Substitutions in a minibinder against a SnoaL-like enzyme

Target, a putative SnoaL-like aldol condensation-catalyzing enzyme from Eubacteriales: MTNKEVVAAMYKEFFNDHDVNAALKYVREDYIQHNPGVTQGRAGLMEGFAKKFEVDPTFHLEIKMMIEDGDMIAVYLKNVDPEGNTKCRVVDIYRMEDGKLAEHWDVLQPC

Starting binder, 87 residues: GKFNAAAIKTKAGARRSKDRLLRQMMRLFRRLVRVEAQLARAIRRYGSRSRRARALQRRQSRLTRRRQRLAYRFLAVGDKLVLLDKQ

In silico complex, binder last:
Amino acid sequence: MTNKEVVAAMYKEFFNDHDVNAALKYVREDYIQHNPGVTQGRAGLMEGFAKKFEVDPTFHLEIKMMIEDGDMIAVYLKNVDPEGNTKCRVVDIYRMEDGKLAEHWDVLQPC
Amino acid sequence: GKFNAAAIKTKAGARRSKDRLLRQMMRLFRRLVRVEAQLARAIRRYGSRSRRARALQRRQSRLTRRRQRLAYRFLAVGDKLVLLDKQ
Repeated sequence: MTNKEVVAAMYKEFFNDHDVNAALKYVREDYIQHNPGVTQGRAGLMEGFAKKFEVDPTFHLEIKMMIEDGDMIAVYLKNVDPEGNTKCRVVDIYRMEDGKLAEHWDVLQPC
Repeated sequence: GKFNAAAIKTKAGARRSKDRLLRQMMRLFRRLVRVEAQLARAIRRYGSRSRRARALQRRQSRLTRRRQRLAYRFLAVGDKLVLLDKQ
């Protein structure tokens, strides 16, 4: 799988199908998180989003653009409600390592 | 220079602006990680009120504001490109 394909699969399986175990396939165990609202490591990501999906079973992200530059991937996306209205615009930035997500930054623009 | 997403009229122009902003933003994220590490070390060595630590805190603040501005510019170009692709 290419790095872009890994990132796209992560959005589909983890974030949109709400399958936190998808991170075992696509995310490094030592995953570095720069969003202070998310616990460090792959385990912290899985635990945090398991709780988020339980609280919000309609959580859904729409990818609008994905750009690769070397080992870095930037994604412009929207968090949407079930009617497709934008709740938040997001830039996610990932560093890839050995075909897996290794490090993450984000910027959020709420509506 | 001064950024204006409204001046972007073509898919090619939008893509060039996106690529430039993305590269700038990625360099800025990596630089901010380095500054944060330098600040932590300066605090351990010289204290949080030292001249070195305070200078790094100011640099961290400037880079953080620039990161936010670049991210919003990137989002504006992203919205423009999505609209152009649908036409």

The site lay across the target's strands. From binder helix 1, L22, M25, M26 and F29 covered a largely hydrophobic surface including target I67, M72, A74, V91, I93 and W105, while binder R23 and R30 formed salt bridges with target D69 and D71. From helix 2, A71, F74 and L75 reached target I67, Y76, V91 and V107, and binder D79 made polar contacts with target Y76 and R89. All structures and binding outcomes here were computed, not measured.

The D19A+V33A design looked, in prediction, like neither a better nor a worse binder than the start. In helix 1, D19 had only grazed target I67, and V33 had rested on target W105. Neither alanine kept a steady contact, and binder R30 left target M72, suggesting that these contacts contributed little. The starting sequence was kept.

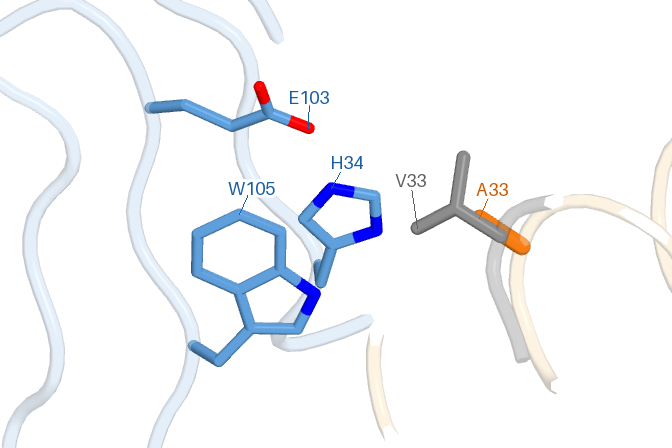
V33A near target H34, E103 and W105, with the old side chain gray, the new one orange and target residues blue. Each close-up shows one of several predicted models, with close polar atoms joined by dashes; the description keeps to bonds found in a majority of the models.

F29Y was predicted to leave the binder better able to bind the target. The helix 1 ring lay against target I93 and W105 with or without the hydroxyl. Nearby, binder L22, R23 and R30 gained contacts with target M65, I67 and D69, respectively, while binder Y72 left target Q109, so the benefit may have come from a reseated helix. F29Y was carried forward.

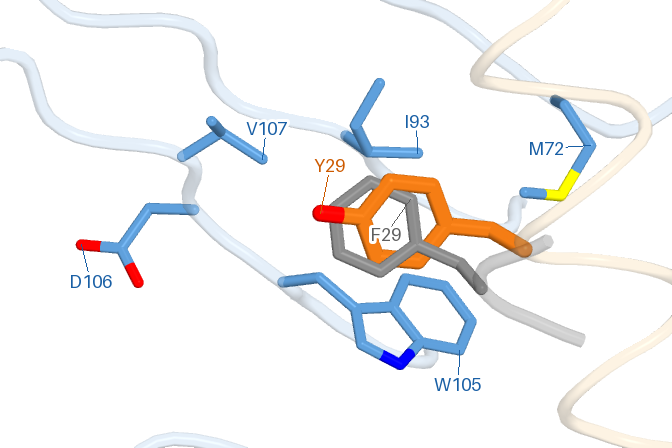
F29Y with target M72, I93, W105 and V107.

With R15W added, the binder was expected to bind worse than the best design so far. R15, in helix 1, had skimmed target K64 and M65. The tryptophan settled on target M65 and Y76, and binder R27 gained a salt bridge to target D69. These added contacts did not explain the decline, and R15 stayed.

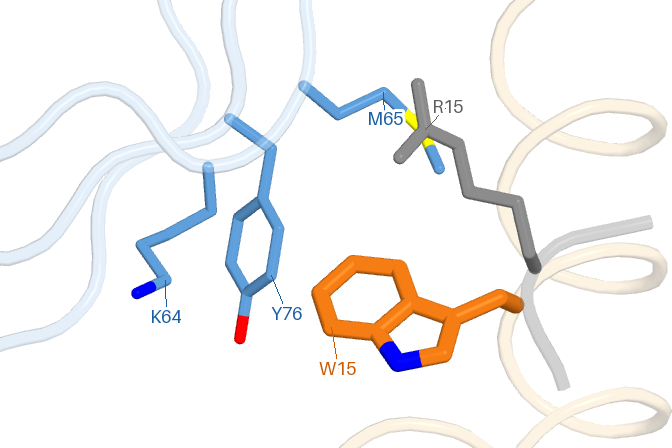
R15W beside target K64, M65 and Y76.

D79E left the modelled hold on the target looser than that of the F29Y design. The helix 2 aspartate had paired with target R89, whereas the longer glutamate paired with target K78 and both touched and hydrogen-bonded to target Y76. Contacts shifted elsewhere too, with binder L22 losing target M65 and A74. The extra reach may have favored a poorer seating overall, and the substitution was dropped.

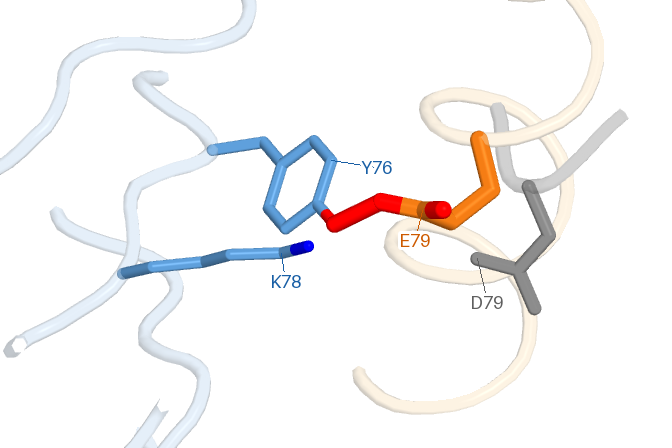
D79E with target Y76 and K78, the old binder laid onto the new pose.

L75I was a likely improvement in predicted binding. In helix 2, leucine had contacted target R89 and Q109, and isoleucine kept both while adding target Y76 and V91. Branching nearer the backbone seemed to fit this patch better. Binder A71 and R67 also gained target V91 and V107, respectively, although helix 1 lost some packing. L75I joined F29Y.

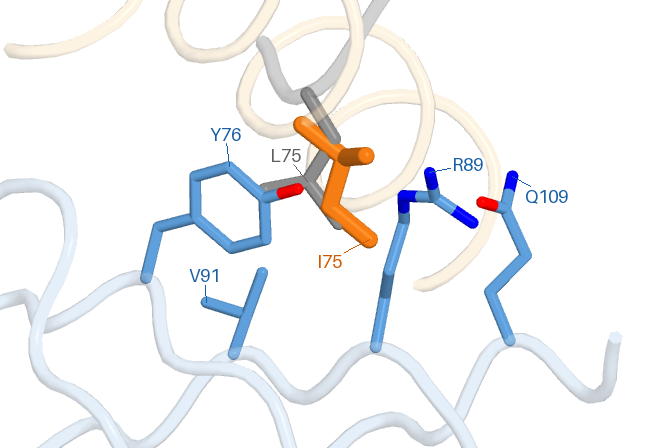
L75I among target Y76, R89, V91 and Q109, the old binder superimposed on the new pose.

The K18G variant looked like a far better binder in the models than the best design so far. The helix 1 lysine had lain across target M65 and I67, while glycine scarcely reached I67. However, binder L22 gained target M72 and A74, and binder M25 gained target I93. Removing a long, charged side chain from a hydrophobic patch probably let the helix settle, outweighing the salt bridges lost by binder R30 and D79. K18G was kept.

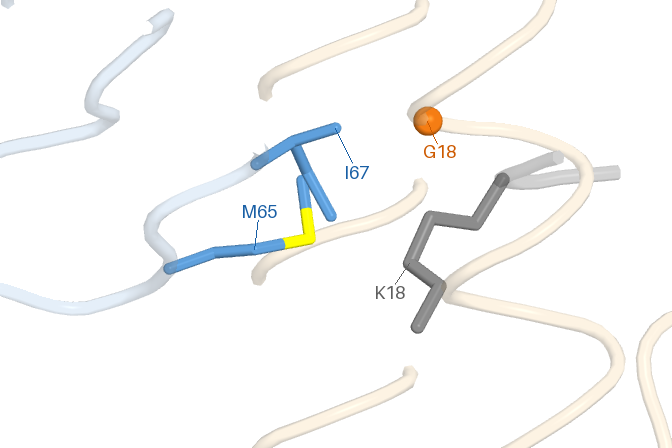
K18G opposite target M65 and I67.

D19R+M26V was predicted to make the binder better able to bind than the K18G design. In helix 1, R19 leaned on target I67, which the aspartate had only brushed. V26 retained the methionine's contact with target M72 but not with W105. Removing a negative charge near target E68 may have helped, as may a smaller side chain at 26, but neither was tested alone. Both were carried forward.

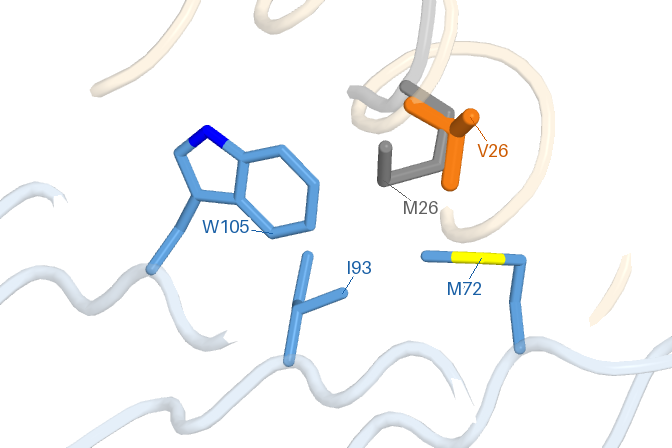
M26V near target M72, I93 and W105.

With R30V+V33Y, the binder was expected to bind about as well as the best design so far. Binder R30 had been at the fringe of target M72, R95 and W105, and binder V33 at the fringe of target H34 and W105. Neither replacement found a steady partner, suggesting that this end of helix 1 bore little load. Neither was kept.

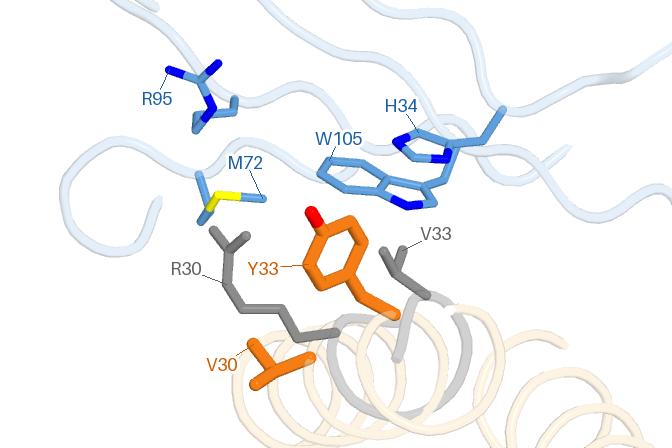
R30V+V33Y with target H34, M72, R95 and W105.

L22R+Y29Q left the computed hold far looser. Binder L22 had nestled among target I67, E68, D69, M72, A74 and I93. Arginine lost E68, M72 and I93 and formed a salt bridge with D69, while binder R23 lost its own. Glutamine at 29 kept target W105 but lost I93. Both substitutions put polar groups on a hydrophobic surface, a plausible cause, though their shares could not be separated. The pair was discarded.

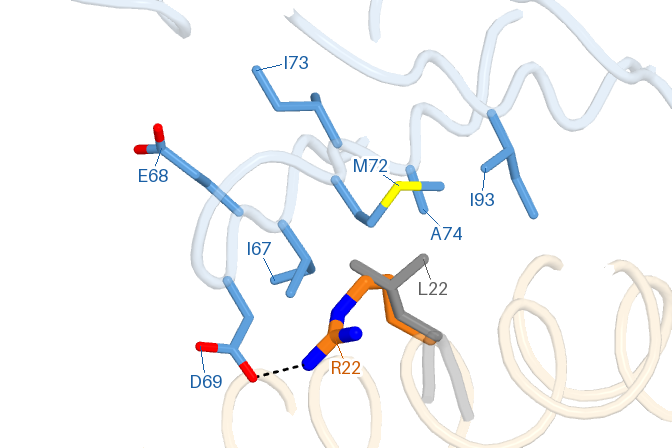
L22R among target I67, D69, M72, A74 and I93.

A5L+Y29F+R67I was likely an improvement on the best design so far, by prediction. The restored F29 contacted target V107 as well as I93 and W105. In helix 2, isoleucine at 67 only grazed target V107, where the arginine had rested, and loop position 5 had no steady contact before or after. Since tyrosine had earlier beaten phenylalanine, either the other substitutions supplied the gain or the preferred ring depended on its neighbors. All three were carried forward.

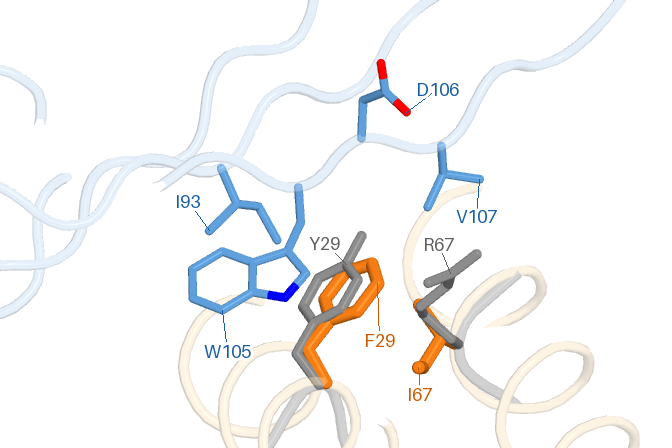
Y29F+R67I with target I93, W105, D106 and V107.

The G18A variant looked like neither a better nor a worse binder when modelled. Alanine touched target M65 and I67, where glycine had made almost no contact, and binder L22 lost target I73. There appeared to be room for a methyl group here, but no net reward for it. G18 stayed.

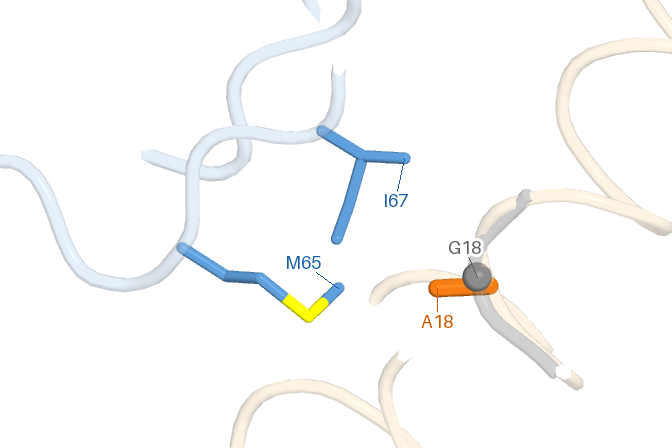
G18A facing target M65 and I67.

G18A+K86Y was predicted to leave the binder about as able to bind as the best design so far. Alanine again met target M65 and I67, while position 86, at the end of helix 2, had no steady partner as either residue. Binder L22 and V82 lost target I73 and K64, respectively, at no evident cost. Neither substitution was retained.

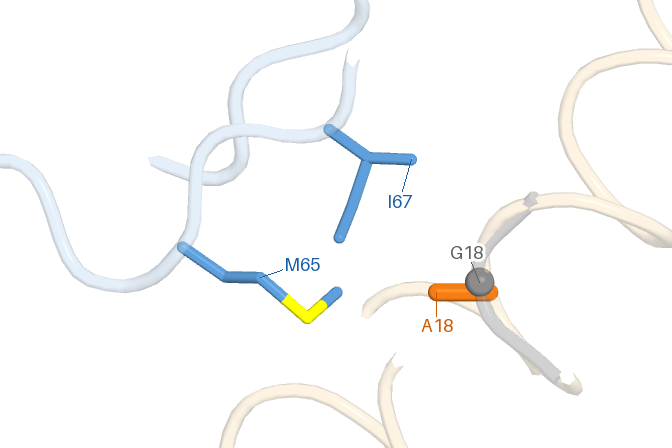
G18A, from the paired substitution, with target M65 and I67.

With Y72V+G78V in helix 2, the binder was expected to bind worse. Valine at 72 gave up most of the tyrosine's contact with target Q109, while valine at 78 pressed on target M65 and Y76, which glycine had hardly reached. Binder R15, R19 and L22 all lost target I67. Added bulk at 78 might have displaced helix 1, but the missing ring could also have mattered. Both substitutions were dropped.

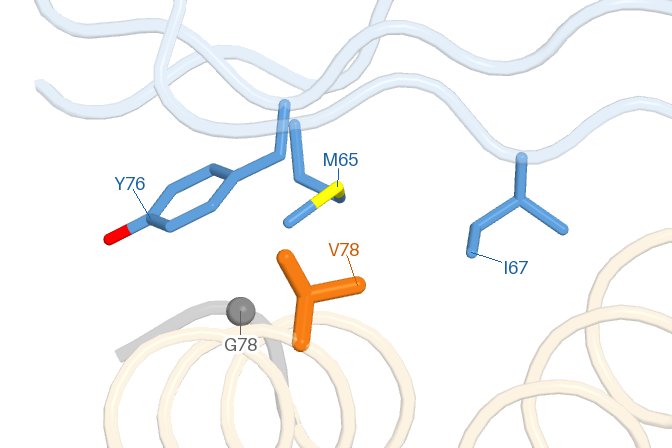
G78V beside target M65, I67 and Y76.

R19V left the predicted hold about where it was. Valine preserved the arginine's contact with target I67 and added target D69, while binder L22 lost target I73. A positive charge at binder position 19 therefore seemed unnecessary, though R19 remained in the best design so far.

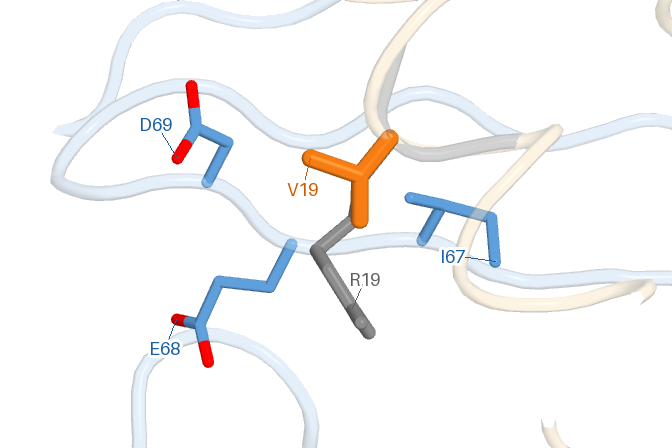
R19V near target I67, E68 and D69.

V33D was likely a wash for predicted binding. Valine had rested on target H34. Aspartate kept that contact and hydrogen-bonded to target H34 and W105, but sat near the like charge of target E103. Repulsion and the cost of shedding water may have cancelled the new bonds. V33 stayed.

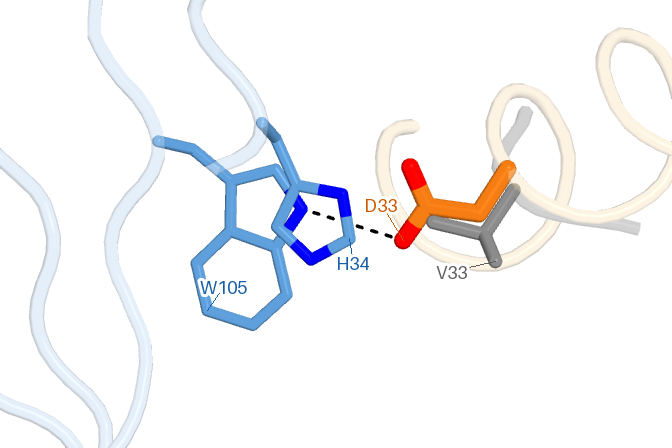
V33D with target H34 and W105.

The I67A+F74W+D79H variant looked like a far worse binder in the models than the best design so far. Along helix 2, alanine lost a marginal contact with target V107, and histidine kept the aspartate's packing and hydrogen bond with target Y76. Tryptophan retained target M65, I67, A74, Y76 and V91 and added V75. Meanwhile binder R15 lost target I67, and binder L22 lost target I67 and D69. The larger ring may have crowded helix 1, but no substitution was isolated, and none was kept.

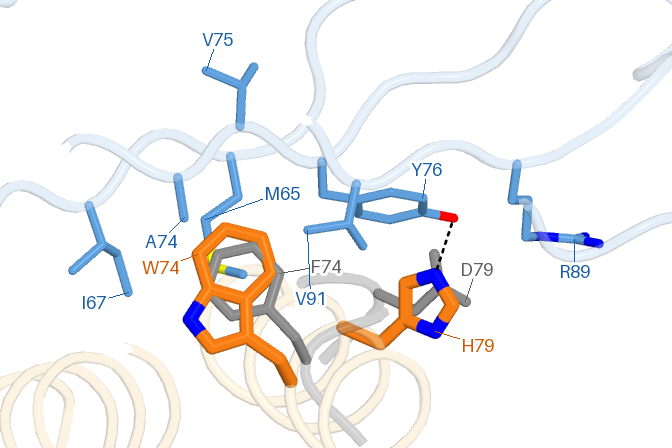
F74W+D79H among target M65, I67, A74, V75, Y76, R89 and V91.

The best design overall carried A5L+K18G+D19R+M26V+R67I+L75I, with F29 restored, and was predicted to bind far better than the start, through a confidently modelled interface.

Final binder: GKFNLAAIKTKAGARRSGRRLLRQMVRLFRRLVRVEAQLARAIRRYGSRSRRARALQRRQSRLTRRIQRLAYRFIAVGDKLVLLDKQ

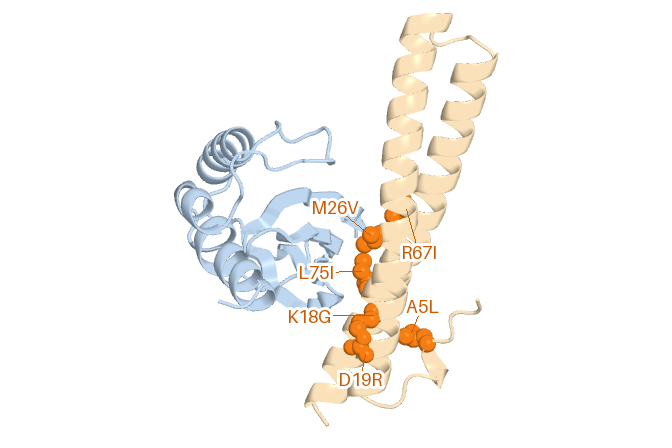
The final complex, with the target pale blue, the binder pale orange and side chains that differ from the start as orange spheres.

The predictions favored two helices laying well-fitted hydrophobic side chains across the target's strands. Helix 1 supplied leucine at 22 against target I67, M72, A74 and I93, flanked by binder M25 and V26, and an aromatic ring at 29 against target I93 and W105. Helix 2 supplied phenylalanine at 74 and isoleucine at 75, together spanning target M65 to Y76 and V91. At the edges, binder R23 paired with target D69, and binder D79, preferred over glutamate, hydrogen-bonded to target Y76. Binder position 18 did best when small, as glycine or alanine, whereas 19 and 33 tolerated varied chemistry.

The predictions disfavored lysine at binder position 18 and tryptophan at 15. They also disfavored designs with polar residues at 22 and 29 or extra bulk at 74 or 78, although those changes were tested only in combinations. An added contact was no guarantee of better predicted binding, and leaving room for the central hydrophobic residues to sit against the target appeared to matter more.